# Editing a minibinder against an archaeal SEL1-subfamily TPR repeat protein

The target is an archaeal TPR repeat protein of the SEL1 subfamily: MMDRPSSSVSSDKEVCARFSKAYELLKEDGHDPQAIELLQKNVLKNCTSSIVLLGDVYSQGDETERKESIKLFRKAAALGDSSGMRNLGYCYAVGINVERDKEEGARWYTESAEAGNARAMCNIGVMYDFGNGVPQDRDKAFGWYLRSAQGGCTRGMTNLGEFYLYGKGTERDLDEAERWFRESNSPRAIYHLAEIYLDEKNDTERGMTFLRLSAEAEYSKALYRYATIVEKDDPECAREMYLKAASKGNSDAKEKLEALGIPVPESRMAKKKKEKKTS

The starting binder: MKIELDPEDKKQALYMLEELGVNGTTEETVTAEKVAEVLRENGDDDVEFDESAVLAALYRYFLPR

Modelled complex:
Amino acid sequence: MMDRPSSSVSSDKEVCARFSKAYELLKEDGHDPQAIELLQKNVLKNCTSSIVLLGDVYSQGDETERKESIKLFRKAAALGDSSGMRNLGYCYAVGINVERDKEEGARWYTESAEAGNARAMCNIGVMYDFGNGVPQDRDKAFGWYLRSAQGGCTRGMTNLGEFYLYGKGTERDLDEAERWFRESNSPRAIYHLAEIYLDEKNDTERGMTFLRLSAEAEYSKALYRYATIVEKDDPECAREMYLKAASKGNSDAKEKLEALGIPVPESRMAKKKKEKKTS
Amino acid sequence: MKIELDPEDKKQALYMLEELGVNGTTEETVTAEKVAEVLRENGDDDVEFDESAVLAALYRYFLPR
Repeated sequence: MMDRPSSSVSSDKEVCARFSKAYELLKEDGHDPQAIELLQKNVLKNCTSSIVLLGDVYSQGDETERKESIKLFRKAAALGDSSGMRNLGYCYAVGINVERDKEEGARWYTESAEAGNARAMCNIGVMYDFGNGVPQDRDKAFGWYLRSAQGGCTRGMTNLGEFYLYGKGTERDLDEAERWFRESNSPRAIYHLAEIYLDEKNDTERGMTFLRLSAEAEYSKALYRYATIVEKDDPECAREMYLKAASKGNSDAKEKLEALGIPVPESRMAKKKKEKKTS
Repeated sequence: MKIELDPEDKKQALYMLEELGVNGTTEETVTAEKVAEVLRENGDDDVEFDESAVLAALYRYFLPR
């Protein structure tokens, strides 16, 4: 018997194999010619993952490719792919390869979010949170962040936690804030956990545990605050943390280093400008 | 190409600056150069942004990849 598998099954395997190969090639060279050829074959098969990936590659290319990237994202969106819709939203919101149009960006983010894209739910939530491209509406932002967080978007979880922590678009709720910050587990979320335990619950042991974790992840505010707390017991550790925070632009750390008579680190940009002037 | 921050982008930029512990910047004084500098020093990037990509970097700070 030789009539298995059907051409659609064989095509699916070939499509998957081409995508996987292209993806690996693009890790080494973001514009790999073989990866592009493989993805182009998959575009002919309406593989939306390949359409979006090729669109991403082309978005960084020459003028012809950049125009084609927008067409590819539109094709993916027309095929119902929420990632293609989200990418169009980003392109319009920022003005990447199109004339910037934040309202059009918001429309595409909304369509992507309605198609179930948790990242797009976060994206449109941010636009409502700040009134950027849409009139500010923190009640709508809360609703979108909640859906985003429930859909597993880490940034949505952190933003939702902040809304509960500060009572934005919802009644303040420290228990819900803590729950969502724990779920997110980002350095910023861990810093907020430290704030809750140190400042709201007066629980120094748990607060310091979270603060140390956030500082180890090099979150700027955590570095500074951790340094201030351990300074008396471990001044060398504190100095290292102040220097790290200052190198990230932390104003309080810079002020502290100046008070200690320690040279404040220059930013890479400021150092480059000085080097150009002295050349 | 030079990137200008409109008033709505400036509000987001100021929030990002405060969140990262950068004080003393106002809507009147914030610039694309300042935003780029802070994002690079706090960024997730292994690649330096040029100033023409500042707006994209600002949005990436707030938006999931």

Every structure and binding outcome here is computed rather than measured.

## Step 1

Judge the binder variant E19K+E33W+V38D+F62I: does predicted binding drop?

Yes, sharply, so the starting binder remains the working design. Originally, E19 and E33 form salt bridges with target R188 and K273, while F62 rests against target V126 and F130. The variant cannot be placed reliably, so blaming lost charge pairing or the missing ring is only inference.

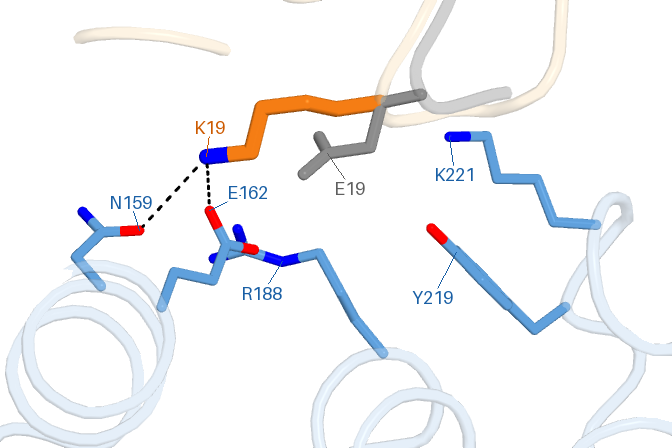
E19K near target E162, R188 and Y219, with the old side chain gray, the new one orange and target residues blue. The close-ups each come from a single predicted structure, whose polar contacts are dashed; the text follows the consensus of the predictions, so the two can differ.

## Step 2

Is D9N+Y61T+P64N likely to make the binder stickier?

No, it is predicted to be far less sticky, and is discarded. Neutral N9 reduces a salt bridge with target R100 to a hydrogen bond. T61 loses the backbone hydrogen bond to target R155, and N64 trades packing against target C122 and R155 for hydrogen bonds to N123. Both ends of the binder may loosen.

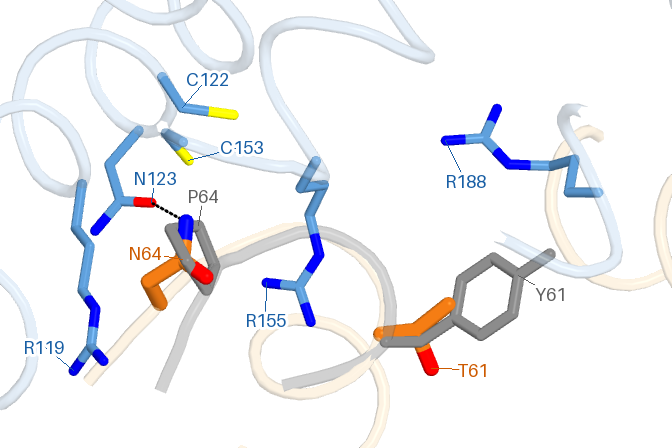
P64N and Y61T beside target R119, N123 and R155.

## Step 3

If you tried Q12M+R40L+L63F, what would you anticipate for binding?

A predicted improvement, and this becomes the working design. In helix 1, M12 lies against target F130 and N132, giving up a hydrogen bond. In helix 2, L40 adds packing against target R268, M269 and K272. In the tail, F63 keeps leucine's contacts and reaches target Y90 and M127. Broader nonpolar contact plausibly explains the shared gain.

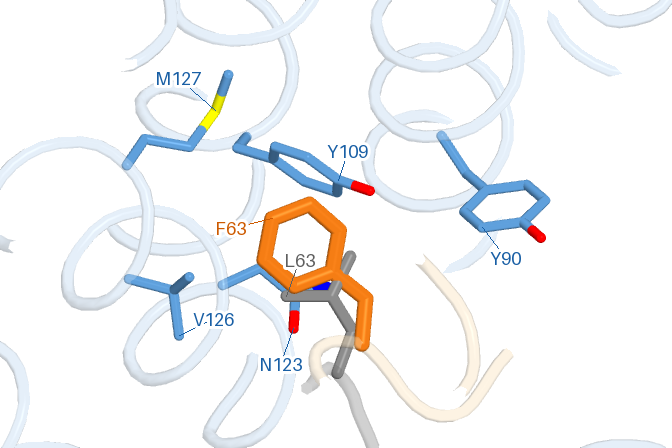
L63F among target Y90, Y109, V126 and M127.

## Step 4

Consider M12F+Y15R+E19H: does modelled binding fall?

No, it holds roughly steady, and the edits are not kept. F12 reaches target V126, and H19 removes an acid from beside target E162. However, R15 loses tyrosine's hydrogen bond to that glutamate and brings positive charge near target R138 and K168. Gains and losses may cancel.

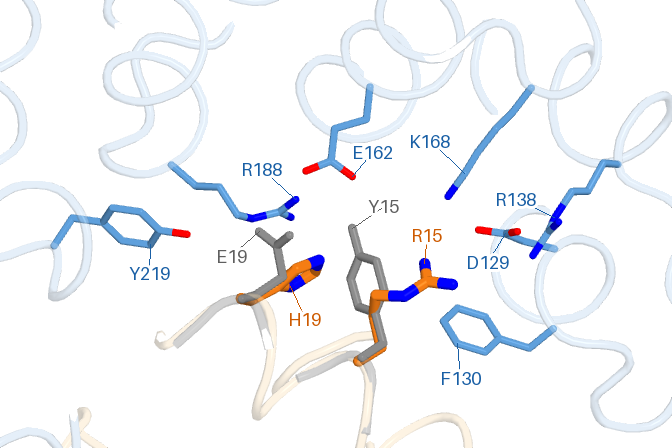
E19H and Y15R with target R138, E162, K168 and R188.

## Step 5

Should M12F+E41L+Y59D give a stickier binder?

No, predicted binding is far weaker, so the working design stands. In helix 4, D59 loses tyrosine's hydrogen bonds to target R100 and N132 and its contact with A93. L41 cannot hydrogen-bond to the target's R268 backbone as glutamate does. F12 repeats its step 4 contacts, making the other edits likelier causes.

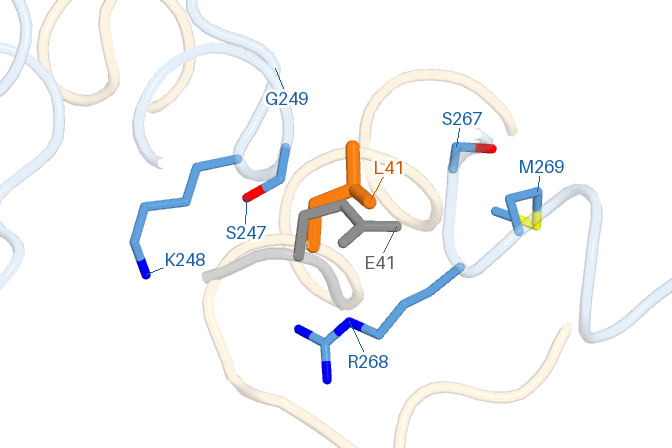
E41L near target K248, S267 and R268.

## Step 6

What would you expect from E19Q+L20F+F49K?

Predicted binding improves, and these edits carry forward. Q19 keeps its hydrogen bonds to target Y219 while shedding the negative charge near target E162, which may relieve repulsion. F20 preserves the backbone bond to target S220. K49 lets go of target M269 and K273, while binder E48 gains a salt bridge with target K272.

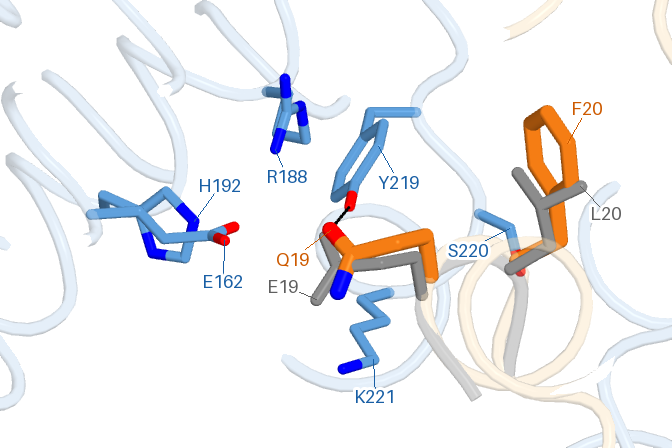
E19Q and L20F beside target E162, Y219 and S220.

## Step 7

Judge E8L+K11I+F20S+Y59V: does computed binding drop?

Yes, steeply, and the variant is dropped. L8 adds contact with target F130, I11 only grazes it, and S20 retains its backbone bond. V59 still touches target V94 but has no hydroxyl for target R100 and N132. That echo of step 5 suggests the tyrosine matters.

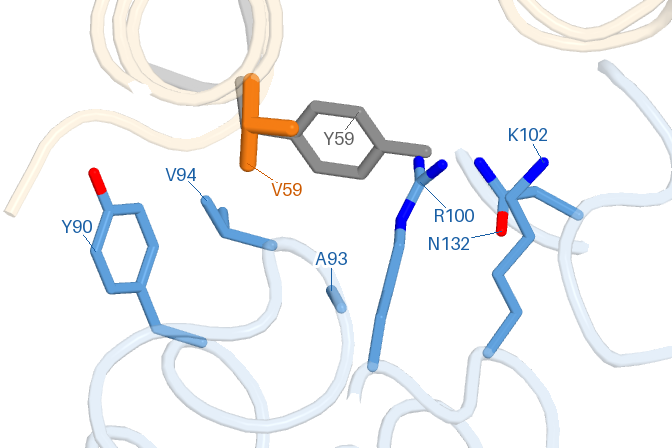
Y59V among target Y90, V94, R100 and N132.

## Step 8

Is Q19I+A36I+L40A+A56G likely to tighten the binder's hold?

No, the predicted hold weakens, so nothing is kept. I19 leans on target R188 and Y219 but loses glutamine's side-chain hydrogen bond, and A40 no longer packs against target R268. I36 and G56 preserve their contacts. Salt bridges from binder E18 to target K221 and binder D45 to target R268 also vanish, perhaps outweighing the new packing.

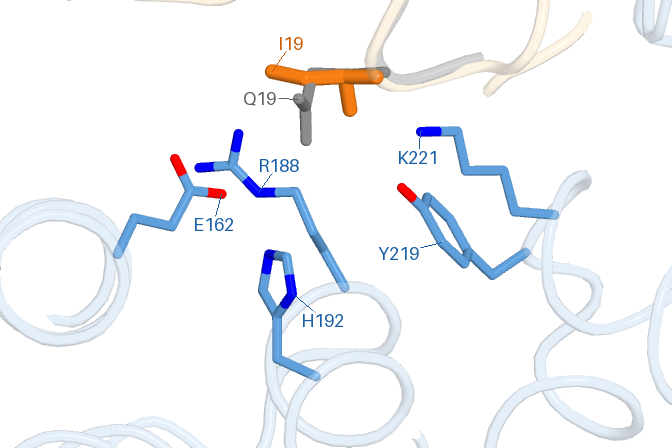
Q19I near target R188 and Y219.

## Step 9

If you tried E8S+D9E+E41A+D44Y, how would binding fare?

It is predicted to improve, giving a new working design. Small, polar S8 adds a hydrogen bond to target N132, and E9 maintains salt bridges with target R100 and K102. Binder Y59 and F63 gain packing against target N132 and M127, respectively. Yet A41 sheds contacts and Y44 makes no lasting ones, so the contacts explain the gain only partly.

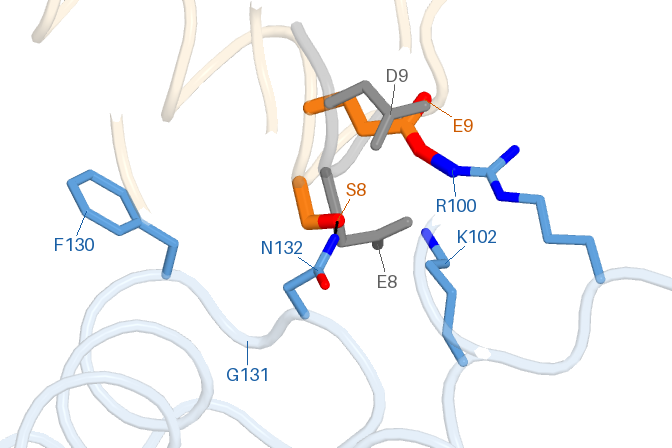
E8S and D9E beside target R100, K102 and N132.

## Step 10

Consider E9W+D45Q+R60A: does predicted binding fall?

Yes, it falls, and the working design stays. W9 forfeits the salt bridges to target R100 and K102, and Q45 the bridge to target R268. Binder position 60 hardly meets the target either way. Removing acids that face basic residues probably hurts, as may binder Y59 losing its hydrogen bond to target R100.

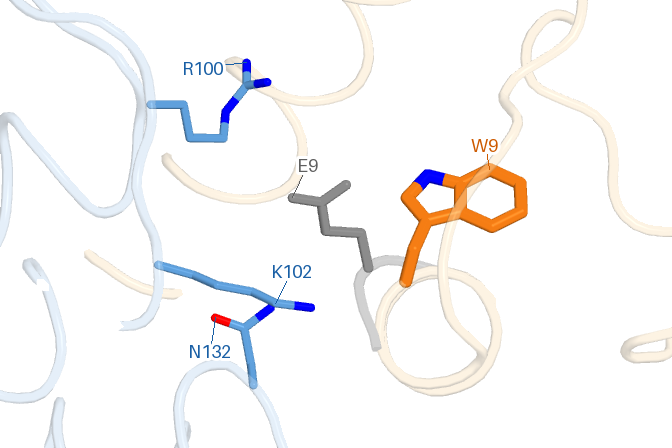
E9W near target R100, K102 and N132.

## Step 11

Is N23K+L40V+A41D+F63K likely to make the binder stickier?

No, predicted binding is about unchanged, and the edits are left behind. K23 gains a salt bridge with target D252, while binder E33 loses its bridge to target K273. V40 and D41 add hydrogen bonds with target R268. K63 loses target M127 but still lies along Y109, N123 and V126, its long hydrocarbon stem perhaps substituting for the ring.

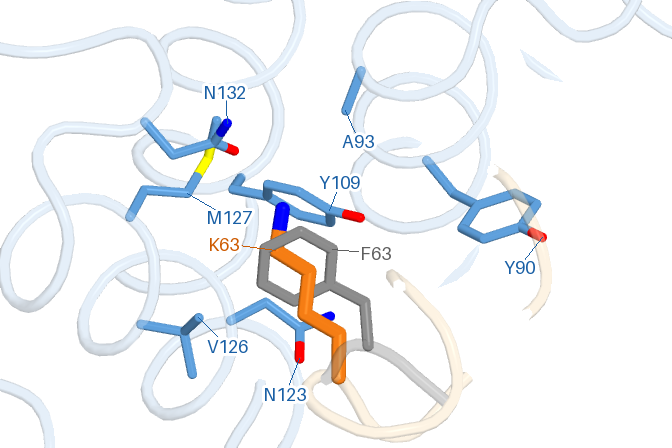
F63K among target Y109, N123, V126 and M127.

## Step 12

What outcome would you anticipate from Q19Y+G21Y+F62Q+P64Y?

A large predicted decline, so the variant is set aside. No dependable bound arrangement emerges, leaving the cause uncertain. In the working design, G21 pairs backbone to backbone with target S251, in a loop where tyrosine may not fit. As in step 1, the binder also loses the F62 ring that covers target V126 and F130.

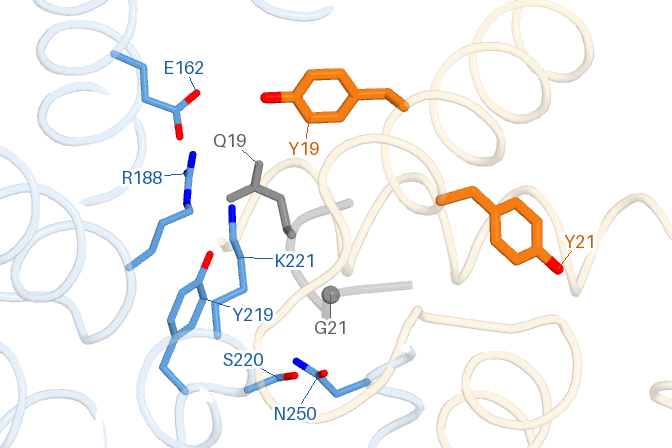
G21Y and Q19Y laid onto the working design's pose, near target Y219, S220 and N250.

## Step 13

Judge Y15I+E37R+F63Y: does modelled binding drop?

Yes, it drops, and the working design is retained. I15 still touches target F130 but loses hydrogen bonds to target E162 and R188, while R37 loses the bond to target S267. Y63 gains contact with target Y90 and a hydrogen bond to N132, apparently without compensating.

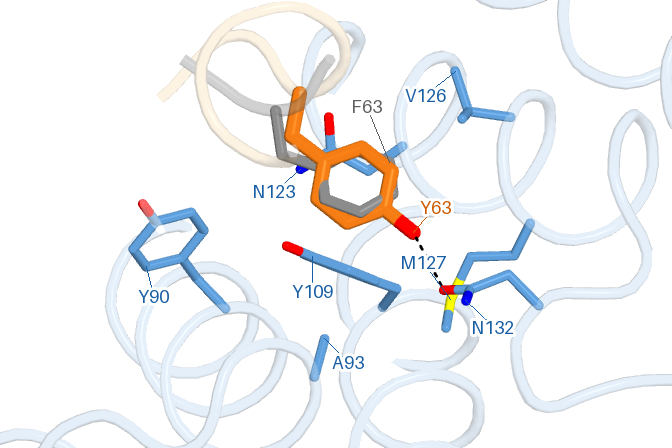
F63Y among target Y90, Y109 and N132.

## Step 14

Should S8E+L40R+Y59F make the binder stickier?

No, it is predicted to be less sticky, and is not adopted. F59 stays against target A93 and V94 but, lacking the hydroxyl, loses hydrogen bonds to target R100 and N132. R40 gives up packing against target R268, and E8 exchanges its hydrogen bond to target N132 for a salt bridge with K102. Any of these could contribute.

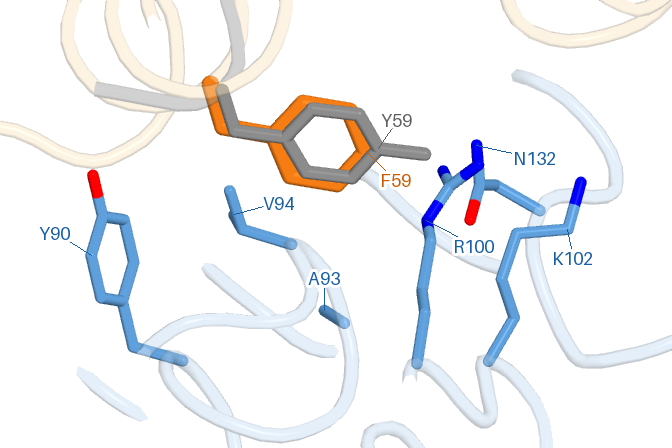
Y59F beside target A93, V94, R100 and N132.

## What does this target want from a binder?

The best design comes from step 9 and is predicted to bind far better than the start, with a confidently modelled interface. It carries E8S+D9E+Q12M+E19Q+L20F+R40L+E41A+D44Y+F49K+L63F.

Its sequence: MKIELDPSEKKMALYMLEQFGVNGTTEETVTAEKVAEVLLANGYDDVEKDESAVLAALYRYFFPR

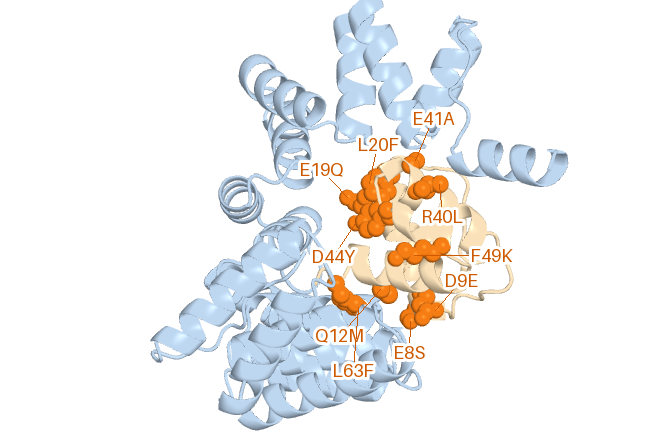
The final complex, with the target pale blue, the binder pale orange and side chains that differ from the start as orange spheres.

Because edits come in groups, each position's role is inferred. The predictions favor tyrosines at binder positions 15 and 59, combining ring packing with hydrogen bonds to target E162 and R188, and R100 and N132, respectively. They favor nonpolar side chains at 12, 62 and 63 along the target surface spanning Y109, V126 and F130, although lysine seems tolerated at 63. Leucine suits position 40, against target R268 and M269.

Around this packing, they favor acids at binder 9 and 45 facing target R100, K102 and R268, serine at 8, and neutral, polar glutamine at 19 near target E162. They argue against stripping those acids, replacing binder Y15, Y59 or F62, or crowding the loop at binder G21.